The target is an anti-sigma factor antagonist from Bacillota, and the binder is a nanobody, numbered here sequentially along its chain rather than by an antibody scheme.

Target sequence: MPLTVKKQGEKLVASIRGDIDHHSALALRNAIDEAISRFRSKTLVLDFSEVTFMDSSGVGLVLGRYRNICAYGGELELRGLSLRHMKIMKLSGIEKIAKIKGGEENVKAAK

Starting nanobody: EVQLVESGGGQVETGGSLRLSCQASGSVSEILRIAWFRQRPGKEREFVATITFALDFTTYGSSVKGRFTISRDNAKSTVYLQMNSLKPEDTAVYYCYAQTQDSRSWGQGTQVTVSS

The site on the target spans a helical stretch bearing L63, Y66, R67, C70, A71 and Y72, the loop at G73 and G74, the strand residue E75, and a helix-to-loop segment from E95 to I100. All structures and binding outcomes here are computed predictions, not measurements. Each variant is compared with the parent sequence, meaning the best design so far, and every change is made in the nanobody.

With Y97F, the predicted grip on the target loosens sharply. The nanobody's Y97, in CDR3, hydrogen-bonds to the target's E75. Phenylalanine keeps the ring but lacks the hydroxyl, and the variant has no reliable pose, which suggests that this acid needs a polar partner.

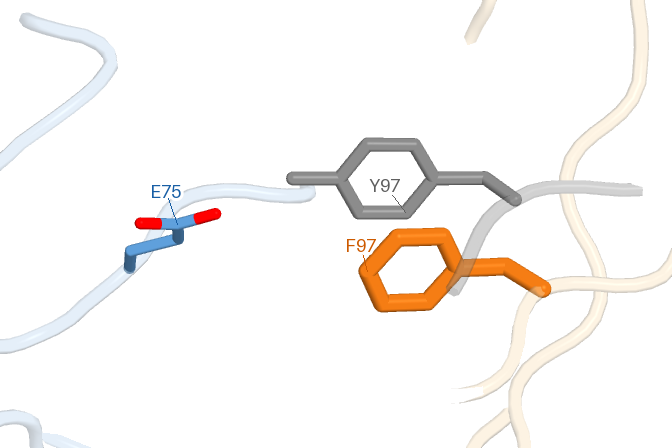
Y97F beside the target's E75, with the old side chain in gray, the new one in orange and target residues in blue. Only one of the repeated predictions is pictured each time, with dashes for its possible hydrogen bonds; the discussion ignores those that don't recur across predictions.

For Q101A, predicted binding goes far down. Q101, also in CDR3, hydrogen-bonds to the target backbone at E95, A98 and I100. Alanine has neither the reach nor the amide to do this, and the model cannot place the variant with confidence. The glutamine probably anchors this end of the interface.

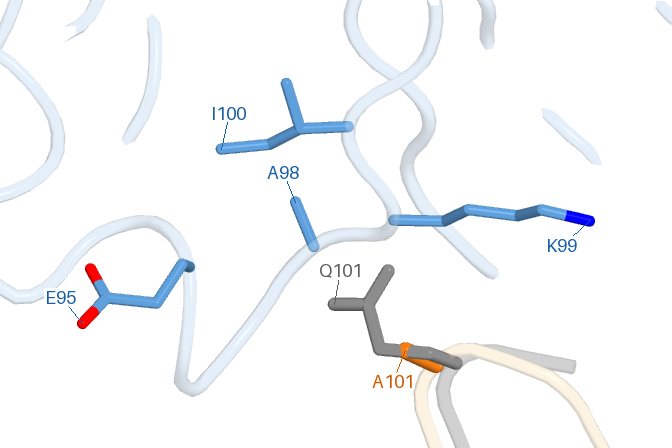
Q101A with the target's E95, A98, K99 and I100.

Versus the parent sequence, R33G+R104H is probably a much weaker binder. Both arginines, R33 in CDR1 and R104 in CDR3, form salt bridges with the target's E75, and R33 also hydrogen-bonds to the backbone of G73 and G74. Glycine and a mostly neutral histidine remove two positive charges at once, so neither alone can be blamed for the uncertain pose.

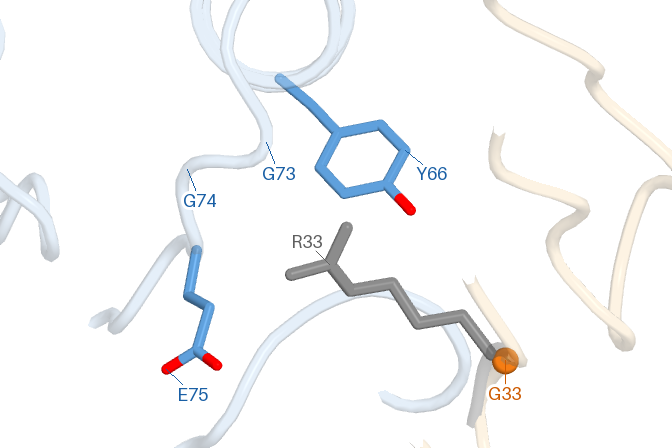
R33G laid onto the parent's pose, with the target's Y66, G73, G74 and E75.

The R33K+A54V variant is predicted to be a far worse binder than its parent. Lysine keeps the charge but lacks arginine's broad, hydrogen-bonding tip, while valine adds bulk where A54 of CDR2 rests against the target's K96. Either could explain why no dependable pose emerges.

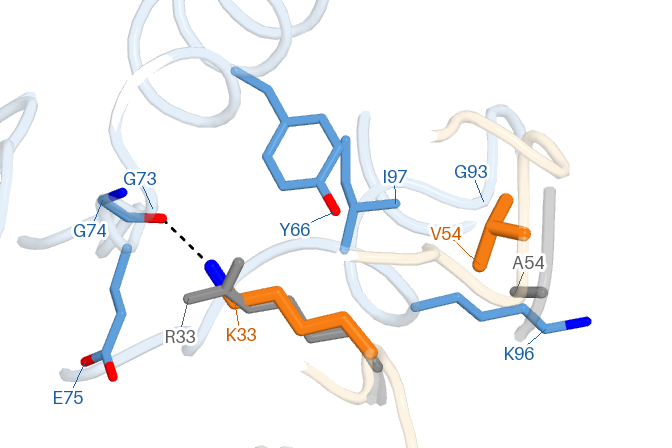
R33K+A54V near the target's Y66, G73, G74, E75, K96 and I97.

In the presence of F57H+R104E, modelled binding appears greatly diminished. F57, in CDR2, lies against the target's Y66, R67 and C70, and histidine is a more polar cover for that patch. R104E swaps a salt-bridge partner of E75 for an acid likely to repel it. The pose is unresolved, and the two effects cannot be separated.

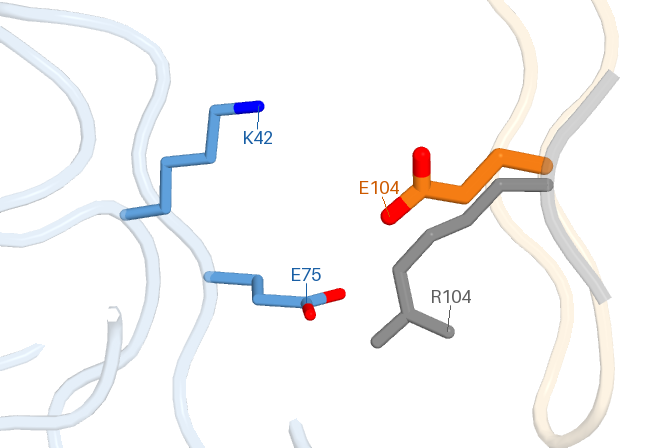
R104E with the target's K42 and E75.

With L55I, the predicted grip tightens greatly. In CDR2, L55 contacts only the target's I97, whereas I55 touches both I97 and Y66. Branching closer to the backbone seems to suit the space between these two hydrophobic side chains. The gain comes even though nanobody R33 loses its bond to G73, and T50 and R104 lose packing against C70 and E75, respectively. This variant becomes the parent sequence.

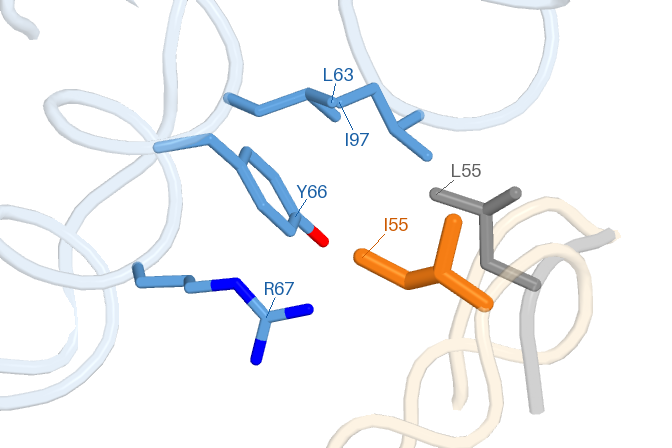
L55I among the target's L63, Y66, R67 and I97.

For I55L+F57W, predicted binding drops steeply. The first change gives up the isoleucine's contact with the target's Y66 and I97 by restoring leucine, and the second puts a larger ring over Y66, R67 and C70. No trustworthy pose results. The starting design docks with L55, so the tryptophan is implicated, perhaps through its bulk.

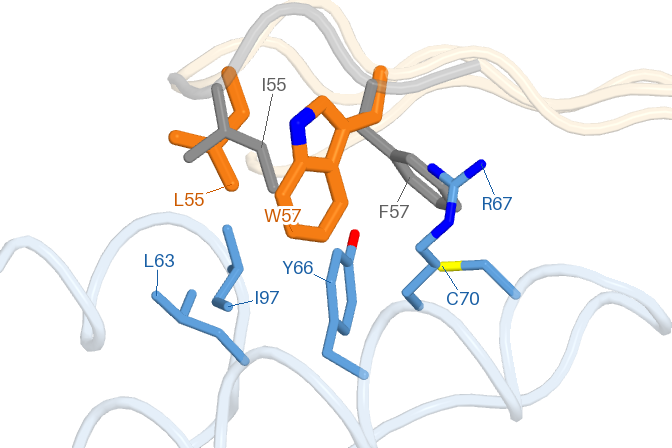
I55L+F57W with the target's L63, Y66, R67, C70 and I97.

Against the parent sequence, L32G+Y97F is expected to be much the weaker binder. L32, in CDR1, leans on the target's K96, while glycine only grazes K96 and I97. The nanobody's Y97 has just a faint contact with E75 in this parent, and F97 has no lasting one. Nanobody F47, T50 and I55 gain contacts with the target's C70 or L63, but A54, I55 and Q101 lose theirs with K96, I97 and E95, respectively. The binder appears to slip away from the segment around K96.

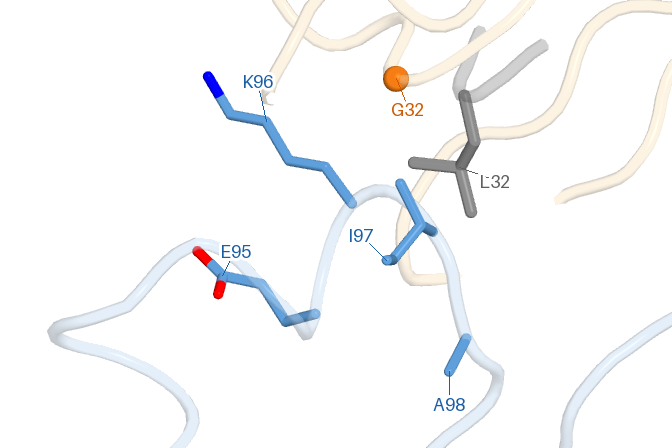
L32G with the target's E95, K96, I97 and A98.

The T52M variant is predicted to bind far worse than its parent. T52, in CDR2, hydrogen-bonds to the target's Y66 and nestles against Y66 and I97. Methionine has no hydroxyl and needs more room, and either difference could account for the lack of a settled pose.

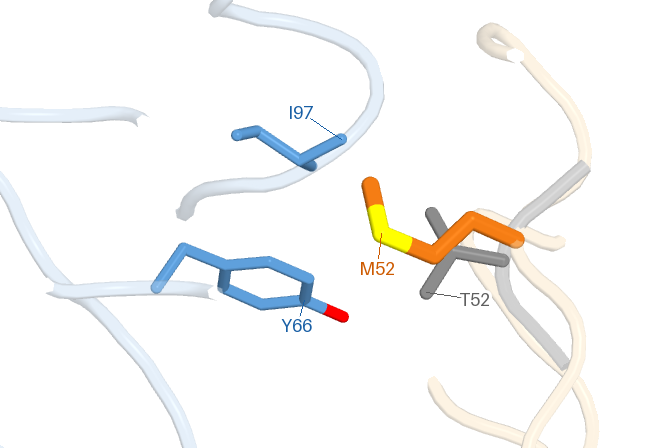
T52M beside the target's Y66 and I97.

In the presence of F53P+F57L, modelled binding appears enhanced. Position 53, in CDR2, makes no sustained target contact with either residue, and L57 covers the same Y66, R67 and C70 as F57. Elsewhere, nanobody L32 gains contact with the target's A98, and Q101 with K99. Proline may stiffen the loop, or leucine may sit more comfortably, but neither is tested alone. Both changes are carried forward.

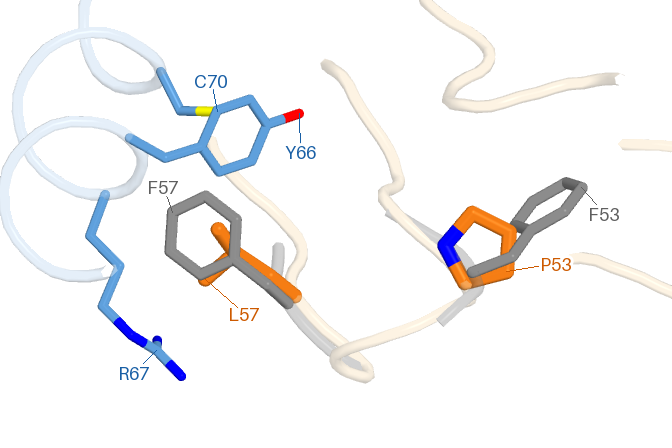
F53P+F57L with the target's Y66, R67 and C70.

With L32M, the predicted grip tightens. Methionine touches the same target residues as leucine, K96, I97 and A98, so the contacts do not explain the gain. Its flexible, unbranched chain may simply follow this surface more closely. M32 joins the parent sequence.

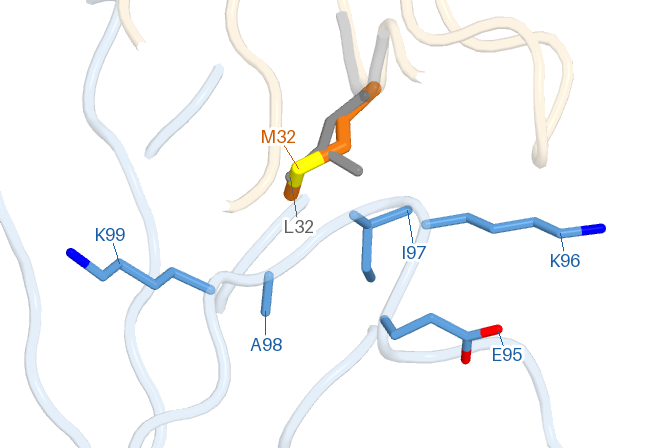
L32M against the target segment from E95 to K99.

For T50W, predicted binding falls a long way. T50, in CDR2, touches the target's C70, and tryptophan extends that contact to G73 and G74, while nanobody R33 gains a bond to the G74 backbone. However, F47 loses the target's A71, L57 loses R67, and T59 loses its hydrogen bond to the C70 backbone. The large ring seems to lever its neighbours off the helix, so more contact at one position need not mean a better interface.

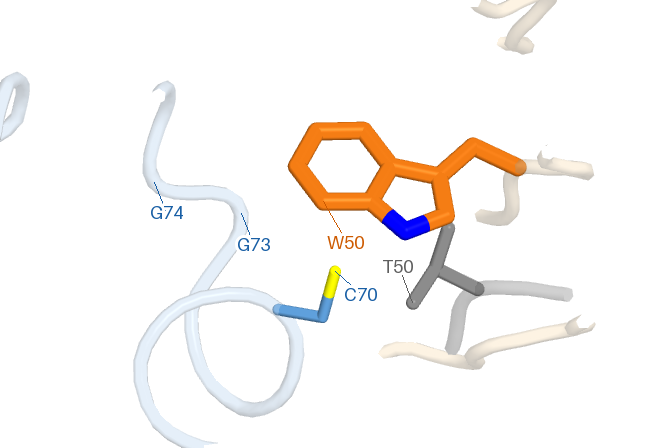
T50W with the target's C70, G73 and G74.

Compared with the parent sequence, R33M+Q101Y is probably a far weaker binder. Methionine can keep neither R33's salt bridge to the target's E75 nor its bond to G73. Tyrosine is poorly shaped to replace Q101's amide along the backbone of E95, A98 and I100. With two polar attachments altered together, the model finds no convincing placement.

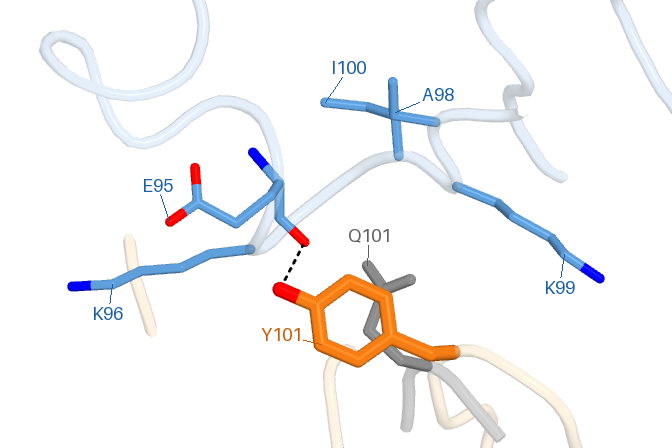
Q101Y with the target's E95, K96, A98, K99 and I100.

The R33N+T59W variant is predicted to be a much worse binder than its parent. Asparagine is polar, but short and uncharged, making it a poor substitute opposite the target's E75. T59, in CDR2, touches C70 and hydrogen-bonds to its backbone, a close fit that tryptophan is unlikely to reproduce. The pose is uncertain, and either change may be responsible.

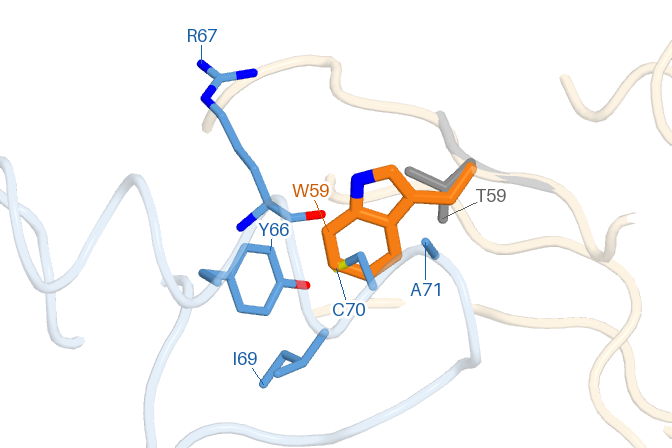
T59W laid onto the parent's pose, with the target's Y66, R67, I69, C70 and A71.

In the presence of R33F, modelled binding appears severely diminished. Phenylalanine offers no charge for the target's E75 and no hydrogen-bond donor for G73, and the variant has no reliable pose. Here position 33 changes alone, giving the clearest evidence that the arginine matters.

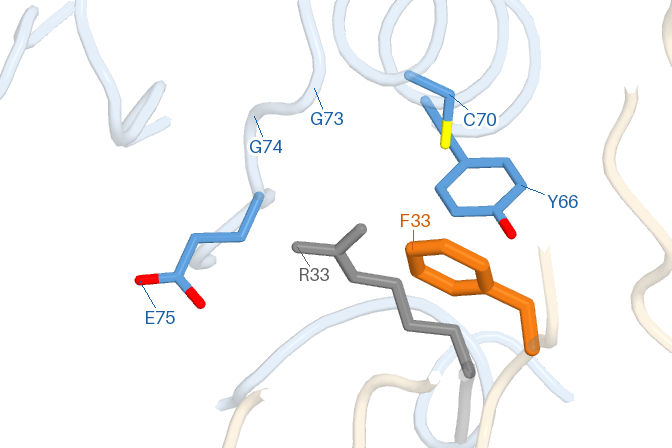
R33F with the target's Y66, C70, G73, G74 and E75.

With Y97R+R104K, the predicted grip loosens. The nanobody's R97 forms a salt bridge with the target's E75 in place of the tyrosine's hydrogen bond. K104 keeps the old arginine's bridge and packing there, without its unfavourable closeness to the target's K99. Yet nanobody R33 loses its own bridge to E75 and engages Y66 instead. A third positive group may crowd out an existing partner of the acid.

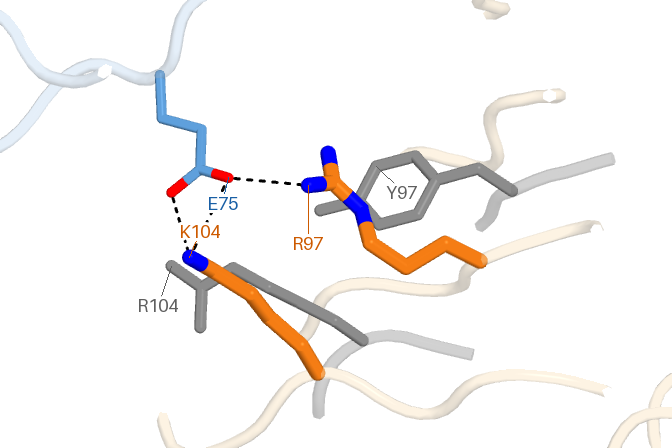
Y97R+R104K around the target's E75.

The best design overall is L32M+F53P+L55I+F57L, which has a confident modelled interface and is predicted to bind far better than the starting nanobody.

Final sequence: EVQLVESGGGQVETGGSLRLSCQASGSVSEIMRIAWFRQRPGKEREFVATITPAIDLTTYGSSVKGRFTISRDNAKSTVYLQMNSLKPEDTAVYYCYAQTQDSRSWGQGTQVTVSS

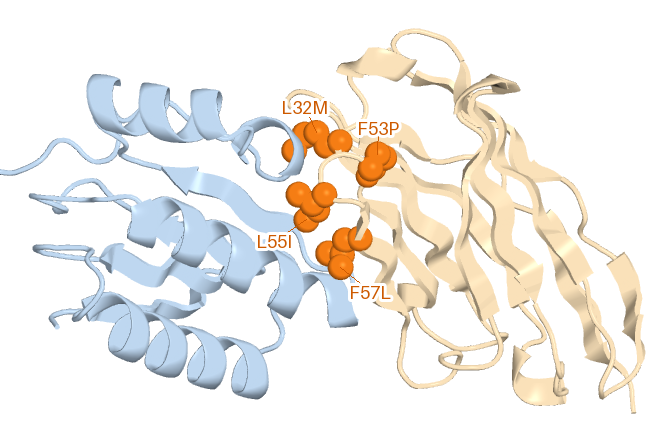
The final complex, with the target in pale blue, the nanobody in pale orange and side chains that differ from the start as orange spheres.

For this target, the predictions favor keeping the polar anchors intact. The target's E75 is best served by nanobody R33, Y97 and R104, with Q99 resting alongside. The backbone at E95, A98 and I100 suits the amide of nanobody Q101, and the target's Y66 and C70 suit the small hydroxyl side chains of T52 and T59.

Around these anchors, the predictions favor medium-sized hydrophobic residues: methionine at 32 against the target's K96 to A98, isoleucine at 55 between Y66 and I97, and leucine at 57 over the helix, paired with proline at 53. Framework F47, untested here, covers the target's A71 to G73. The predictions argue against replacing R33 or Q101, against stripping or overcrowding the partners of E75, and against larger side chains at 50 and 52, and probably also at 57 and 59.